Antibody Fv designs against a Bradyrhizobium ferredoxin

The target is the ferredoxin subunit of the naphthalene 1,2-dioxygenase system from Bradyrhizobium.

Target sequence (residues cited without a prefix): MTDQGTWHDAAALSALSEGEPYGIEIGHHHIALYRVGNEYYATSNICTHAEALLSDGMLDGCEIECPLHMGRFDIRTGEALSSPVEIDIQTYPVRAAGDRLEVCLPA

Starting Fv (H: for heavy and L: for light, each chain numbered sequentially): VH: QVQLVESGGGVVQPGRSLRLSCAASGFTFKYYSLHWVRQTTGKGLEWVAIIRPDENQKYYADSVKGRLTISRDNSKNTLYLQMNSLRVEDTALYYCARRYYGRSPTEYFSWIWGQGTMVTVSS VL: DIQMTQSPSTLSASVGDRVTITCRASQSISKFLAWYQQKPGKAPNLLIYKASKLQSGVPSRFSGSGSGTEFTLTISSLQPDDFATYYCQQQYELYTFGQGTRVEIK

This is the structural model for those sequences.
């Protein structure tokens, strides 16, 4: 079964700074983009514990910390890593297409 | 490759001070939290302190609050532990540590450790 | 700080034995508990994370269970490579290790 999502243009690769989360909106989706070294990742931008944007949080390696209550998620898998977050966050596949990052979102 | 190299350990009397250093290489130091962890045969592993990337957010284990101070110099890629009012129970091998993500997204976070520097507090 | 208490402190076992190590937290830590294996002179290696999930590359004879305050690491059939010291670590709020369990050859 292939992924049921479609690929969307997300950002210029040059707009993504190492260690600095970057928030975007595509349709109704709120997406946080991340760069760690030469790797890119995407998650939902909405913290599962409280209404806060992960793009306003602190990226610590591959751990994104929610700015409101400092719960942490693994940006690679979406797994909740610490209190107070207990519900995993949605992740999305990404790919480089030329000088752009694309993200795969559900239909 | 990621490397963490501790130094500054030694033998000291109770009540004295030491400063430990950890030289880091192989990663962009300023984007990672750094930790001190210590180990003894009696207590095993004990997490000691964390300093976050922004240099100002520091947290300590209860056993060391007020006596040990973590700091970092992002321009020198160096982590420090200032150890004051040392007690016999502070005797341990002190490790500098960073969270480790593995090469695959299916690997959960673990730790990268240095080789440790020994601190012995005895009269 | 959250206290983590392991039992037993030392365990003697033979190859092929089923080994069980327990870890108790002083307050609920949900499922944010990891298990590590450490051999002398080596760094600890992650075995189990989030109480029951097996780290990549770890043999399936290792398993973990529990949530809240009580957790168990099980080795279903002890192998020669498994004689080591095992630590639990809560990751719920900062970090706290248990004091360790040394598994020795009988």
């Amino acid at each position: 079964m292939t992924d049921q999502g479609t690929w969307h243009d997300a950002a210029a690769l040059s707009a993504l700074s190492e260690g600095e989360p970057y928030g975007i909106e595509i349709g109704h989706h709120h997406i946080a983009l991340y760069r760690v070294g030469n790797e890119y990742y995407a998650t939902s931008n909405i913290c599962t514990h409280a209404e806060a944007l992960l793009s306003d949080g602190m990226l610590d390696g591959c751990e994104i910390e929610c700015p409101l209550h400092m719960g942490r998620f693994d940006i690679r898998t979406g797994e909740a890593l610490s209190s107070p977050v207990e519900i995993d966050i949605q992740t999305y596949p990404v790919r480089a297409a030329g000088d752009r990052l694309e993200v795969c979102l559900p239909a | 490759q990621v490397q963490l190299v501790e130094s500054g350990g030694g033998v000291v009397q109770p009540g004295r001070s030491l400063r430990l250093s950890c030289a880091a290489s192989g990663f962009t130091f300023k984007y990672y939290s750094l930790h001190w962890v210590r180990q003894t045969t009696g207590k095993g592993l004990e997490w000691v302190a964390i300093i976050r990337p922004d240099e100002n957010q520091k947290y300590y284990a209860d056993s060391v609050k007020g006596r040990l101070t973590i700091s970092r110099d992002n321009s020198k890629n160096t982590l420090y532990l200032q150890m004051n009012s040392l007690r016999v129970e502070d005797t341990a091998l002190y490790y500098c540590a960073r969270r480790y993500y593995g090469r695959s997204p299916t690997e959960y976070f673990s730790w990268i450790w240095g080789q440790g520097t020994m601190v012995t507090v005895s009269s | 700080d959250i206290q983590m208490t392991q039992s037993p402190s030392t365990l003697s076992a033979s190859v092929g034995d089923r080994v069980t190590i327990t870890c108790r937290a002083s307050q609920s830590i949900s499922k944010f508990l990891a298990w590590y294996q450490q051999k002398p002179g080596k760094a600890p290696n992650l075995l189990i994370y989030k109480a029951s999930k097996l780290q990549s590359g770890v043999p399936s004879r290792f398993s973990g269970s529990g949530s809240g305050t009580e957790f168990t690491l099980t080795i279903s059939s002890l192998q020669p490579d498994d004689f080591a010291t095992y630590y639990c670590q809560q990751q719920y709020e900062l970090y706290t290790f248990g004091q360790g369990t040394r598994v020795e050859i009988k």

All structures and binding outcomes here are computed predictions, not measurements.

Design 1. H:p.Arg99Ile is a large predicted loss for binding relative to the starting Fv. H:Arg99, in CDR-H3, forms a salt bridge with Glu63, which the branched hydrocarbon of isoleucine cannot make. The variant yields no reliable model of the complex, so the need for a positive charge here is an inference. The starting Fv remains the current lead.

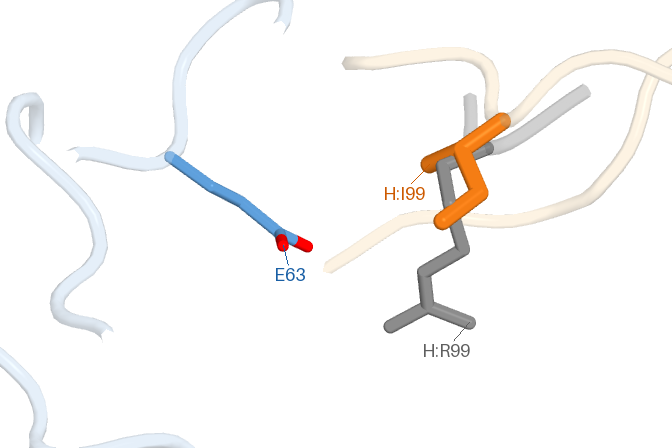
H:p.Arg99Ile beside Glu63, with the old side chain in gray, the new one in orange and the target in blue. These views use one predicted model apiece and draw its polar contacts as dashes; a bond that most other predictions lack is treated as absent in the text.

Design 2. With L:p.Phe32Leu in place, the target is predicted to be engaged worse than by the current lead. The CDR-L1 phenylalanine rests against Ala80, Leu81, Ser82 and Glu86, whereas leucine reaches only Leu81 and Ser82. Elsewhere, H:Tyr101 loses its backbone hydrogen bond to Arg76, while H:Asp54 meets Met58 and H:Arg103 pairs with Glu39. These additions apparently do not make up for the broad aromatic face, and the change is dropped.

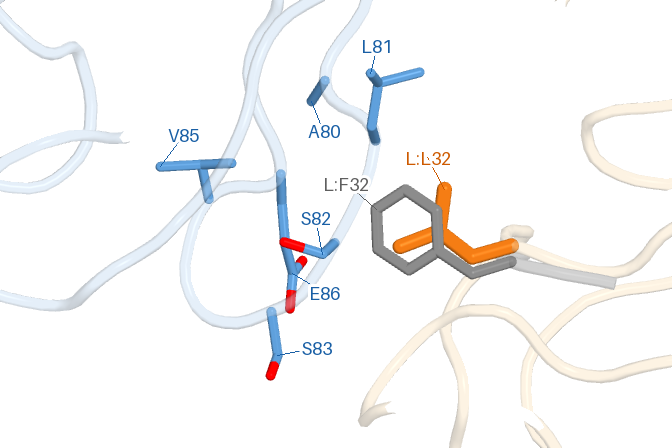
L:p.Phe32Leu with target residues Ala80, Leu81, Ser82, Ser83, Val85 and Glu86.

Design 3. The variant combining H:p.Arg52Gln and L:p.Phe32Ser has a far looser predicted grip than the current lead. H:Arg52, in CDR-H2, lies against Met58 and forms a salt bridge with Glu65. Glutamine removes that charge, while serine removes the ring covering Leu81 and its neighbours. The variant cannot be placed on the target with confidence, and the two effects cannot be separated. Neither change is kept.

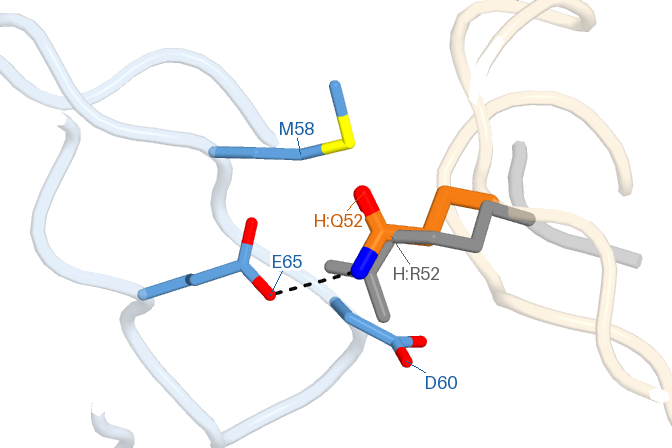
H:p.Arg52Gln with target residues Met58, Asp60 and Glu65.

Design 4. H:p.Gln57Glu is predicted to be binding-neutral. The CDR-H2 glutamine only grazes Met58, and glutamate brings a negative charge near Glu65. Any repulsion seems to cost little, perhaps because water screens charges at the rim of the interface. The current lead stands.

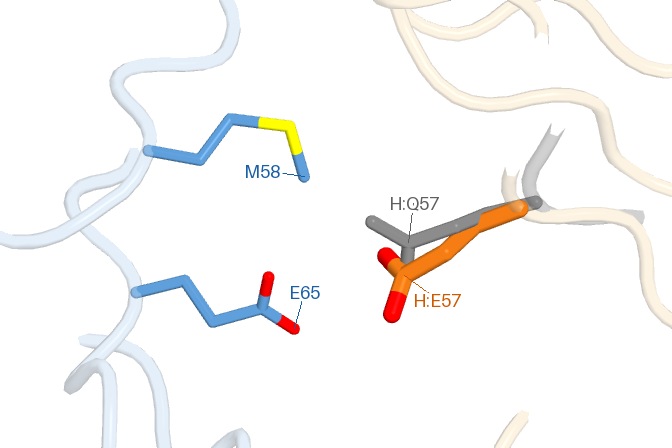
H:p.Gln57Glu with target residues Met58 and Glu65.

Design 5. With H:p.Tyr31Gln and L:p.Phe32Asn in place, modelled engagement is far worse than for the current lead. H:Tyr31, in CDR-H1, covers Glu18 and Gly19, hydrogen-bonds to the Glu18 backbone and shares a main-chain hydrogen bond with Gly61. Both changes trade an aromatic ring for a smaller amide, and no dependable pose emerges. Lost packing is a plausible cause, though neither change is isolated. Both are discarded.

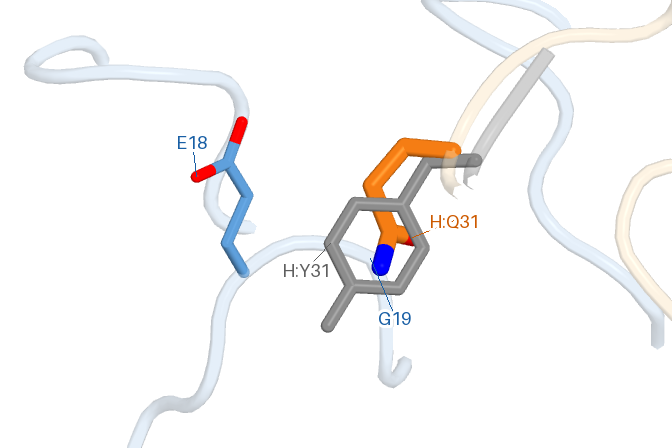
H:p.Tyr31Gln with target residues Glu18 and Gly19.

Design 6. The variant carrying H:p.Tyr31Phe and H:p.Arg99Lys has a tighter computed grip than the current lead. H:Phe31 gives up the hydrogen bond to Glu18 but preserves the packing and the main-chain bond to Gly61. H:Lys99 retains the Glu63 salt bridge and also packs against that residue, although it sits near the positive Arg72. Keeping both ring and charge probably helps, but the gain cannot be assigned to either change alone. This becomes the current lead.

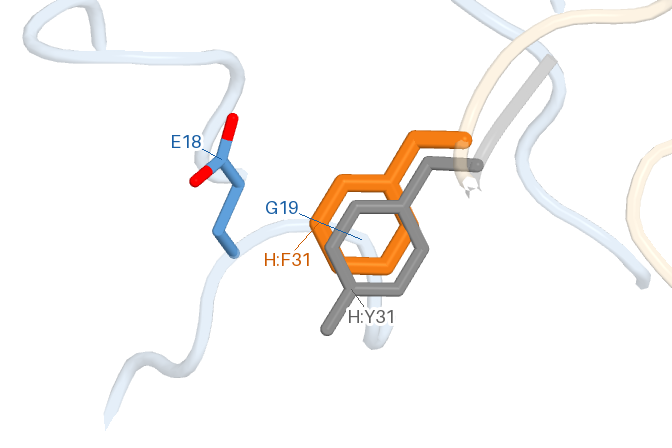
H:p.Tyr31Phe with target residues Glu18 and Gly19.

Design 7. H:p.Pro53Ile is neutral for predicted binding. The CDR-H2 proline contacts Met58 and Asp60, while isoleucine contacts only Met58. Either nonpolar side chain seems to suit the methionine, and packing against Asp60 appears dispensable here. The change is not carried forward.

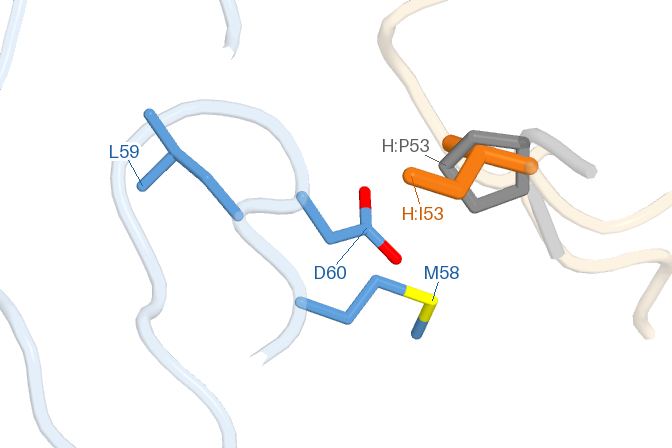
H:p.Pro53Ile with target residues Met58, Leu59 and Asp60.

Design 8. With H:p.Tyr108Trp, the Fv is expected to engage the target less well than the current lead does. The CDR-H3 tyrosine lies against Leu81, but the larger indole settles on Arg76 and Thr77 instead. H:Glu107 loses its backbone hydrogen bond to Arg76, while H:Phe109 gains contact with Asp74. The extra bulk may disturb how the loop sits, and tyrosine stays.

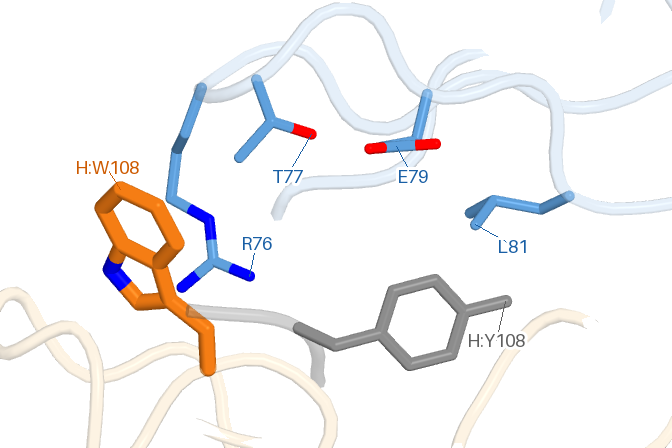
H:p.Tyr108Trp with target residues Arg76, Thr77, Glu79 and Leu81.

Design 9. The H:p.Pro105Leu variant's modelled grip is no tighter or looser than before. Proline at this CDR-H3 position brushes Arg76 and Thr77, and leucine makes fuller contact with Arg76. Added nonpolar surface against this charged residue apparently brings no net benefit, so the current lead is unchanged.

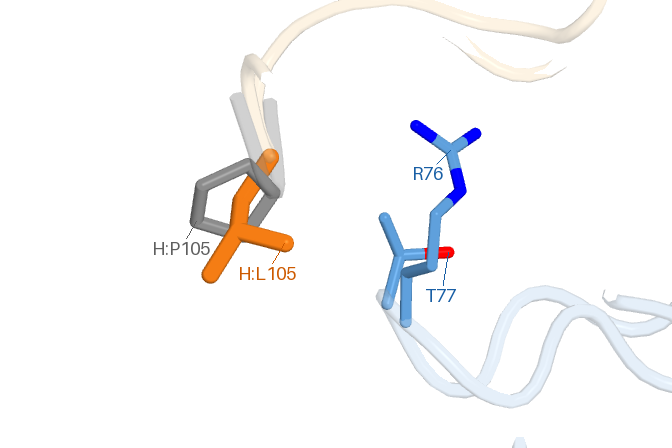
H:p.Pro105Leu with target residues Arg76 and Thr77.

Design 10. H:p.Arg52Asn is computed to be binding-neutral. In the current lead, H:Arg52 touches Met58 and pairs with Asp60, but also lies near Arg72. Asparagine keeps only the Met58 contact, and the hydrogen bond from H:Thr28 to Glu18 disappears. Losing an attraction and a repulsion together may roughly balance out. Arginine is retained.

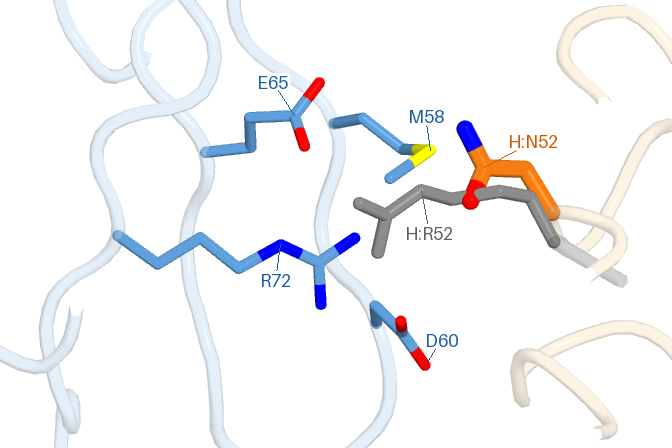
H:p.Arg52Asn with target residues Met58, Asp60, Glu65 and Arg72.

Design 11. With H:p.Tyr32Asp and H:p.Tyr108Phe in place, predicted engagement is worse than for the current lead. H:Tyr32, in CDR-H1, packs against Gly61, whereas aspartate scarcely reaches Asp60 and Gly61. H:Thr28 also loses its hydrogen bond to Glu18. Since H:Phe108 preserves the Leu81 contact, suspicion falls on replacing a ring with an acid beside Asp60, but the pair does not establish this. Both changes are dropped.

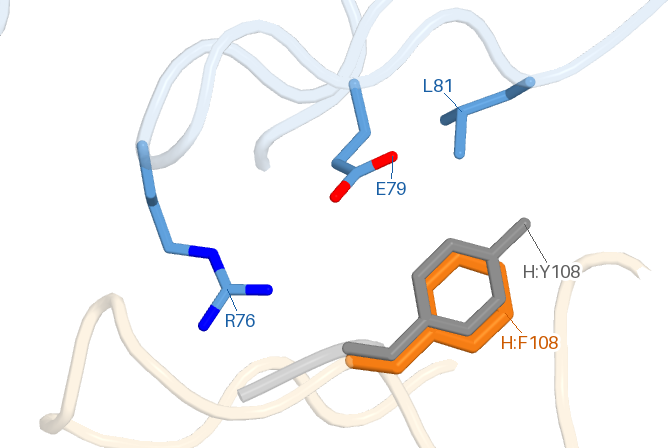
H:p.Tyr108Phe with target residues Arg76, Glu79 and Leu81.

Design 12. The H:p.Phe109Pro variant's predicted grip is tighter than before. In the current lead this CDR-H3 phenylalanine rests on Leu81, while proline only skims Asp74, Arg76 and Leu81. L:Tyr49 picks up contact with Leu81 as H:Tyr108 loses it, and H:Lys99 stops packing against Glu63. These contacts do not explain the gain, though proline might stiffen the loop in a useful shape. This design takes over as the current lead.

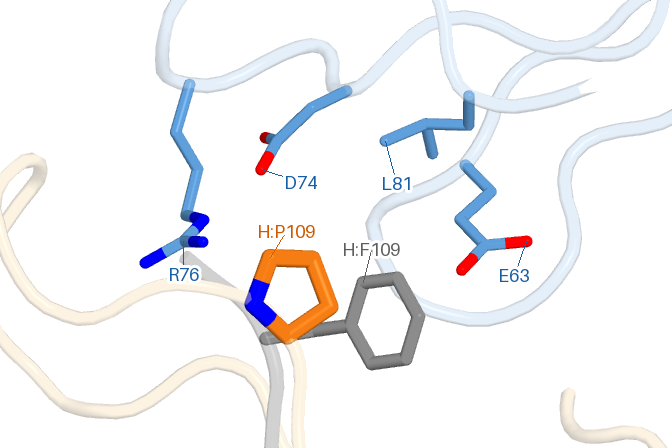
H:p.Phe109Pro with target residues Glu63, Asp74, Arg76 and Leu81.

Design 13. L:p.Tyr92His is a predicted gain for binding. The CDR-L3 tyrosine packs against Ser83 and hydrogen-bonds to it through the binder's backbone. Histidine keeps the packing and bonds through its side chain instead, suggesting that a compact polar ring suits the serine. Further away, H:Tyr101 gains a hydrogen bond to the Cys62 backbone, H:Thr28 packs against Glu18, and H:Tyr108 replaces L:Tyr49 on Leu81, while H:Arg52 loses its bridge to Asp60. The benefit may therefore be partly indirect. The change joins the current lead.

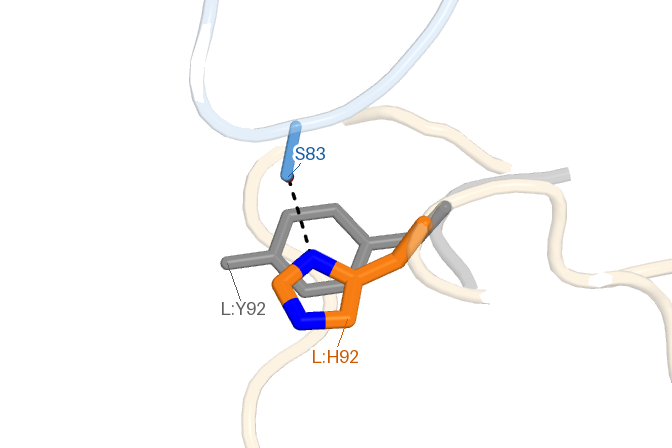
L:p.Tyr92His with target residue Ser83.

Design 14. With L:p.Lys50Pro in place, the target is predicted to be engaged far worse than by the current lead. The CDR-L2 lysine lies along Glu79, forms salt bridges with Glu79 and Asp88, and hydrogen-bonds to the Ala80 backbone. Proline has neither charge nor donor and hardly reaches Glu79. The hydrogen bonds from H:Tyr101 to Cys62 and from L:Tyr95 to Arg72 also go, as does the packing of H:Tyr108 on Leu81. New contacts from L:Tyr49 to Leu81 and from L:Lys53 to Glu79 seem a poor substitute, and lysine stays.

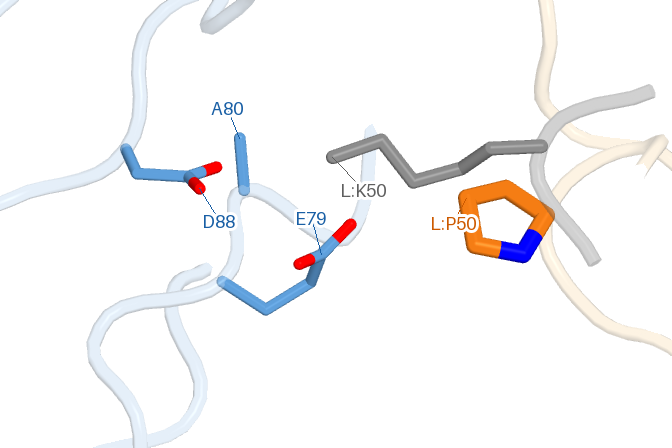
L:p.Lys50Pro with target residues Glu79, Ala80 and Asp88.

Design 15. The variant with H:p.Tyr101Phe and H:p.Tyr108Ile has a far looser computed grip than the current lead. In CDR-H3, H:Phe101 maintains the packing and the backbone bond to Arg76, but lacks the hydroxyl that bonds to Glu63 and the Cys62 backbone. H:Ile108 leaves Glu79 and Leu81 and only grazes Arg76, and H:Pro109 also comes off Leu81. H:Arg52 regains Asp60 and H:Asp54 meets Met58. The missing hydroxyl, the missing ring or both could be responsible, and neither change is kept.

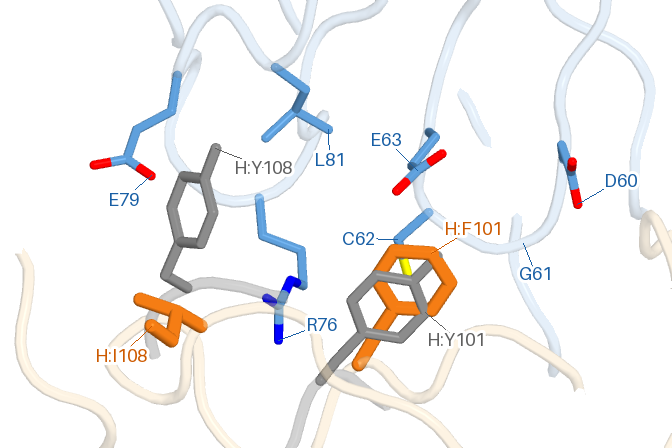
H:p.Tyr101Phe and H:p.Tyr108Ile with target residues including Cys62, Glu63, Arg76, Glu79 and Leu81.

The best overall is design 13, which carries H:p.Tyr31Phe, H:p.Arg99Lys, H:p.Phe109Pro and L:p.Tyr92His. It is predicted to bind far better than the starting Fv, with a confidently modelled interface.

Final sequence: VH: QVQLVESGGGVVQPGRSLRLSCAASGFTFKFYSLHWVRQTTGKGLEWVAIIRPDENQKYYADSVKGRLTISRDNSKNTLYLQMNSLRVEDTALYYCARKYYGRSPTEYPSWIWGQGTMVTVSS VL: DIQMTQSPSTLSASVGDRVTITCRASQSISKFLAWYQQKPGKAPNLLIYKASKLQSGVPSRFSGSGSGTEFTLTISSLQPDDFATYYCQQQHELYTFGQGTRVEIK

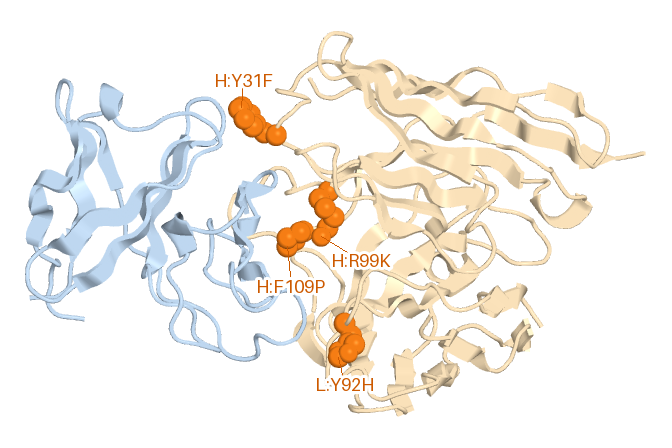
The final complex, with the target in pale blue, the binder in pale orange and the side chains that differ from the start as orange spheres.

The predictions favor a binder that meets this acidic surface with well-placed positive charges, chiefly L:Lys50 at Glu79 and Asp88, and lysine or arginine at H:99 facing Glu63. They also favor aromatic rings against the target's loops: H:Phe31 on Glu18 and Gly19, H:Tyr32 on Gly61, and L:Phe32 and H:Tyr108 around Leu81. Histidine is preferred at L:92 beside Ser83, as is proline at H:109, and the H:Tyr101 hydroxyl appears worth keeping. Support for H:31, H:32 and H:101 comes only from paired changes.

The single changes tried at H:52, H:53, H:57 and H:105 make little predicted difference. The models disfavor removing the charge at H:99 or L:50, shrinking L:Phe32 and enlarging H:Tyr108 to tryptophan. Less certainly, they also argue against trading the other contacting rings for small polar or branched side chains.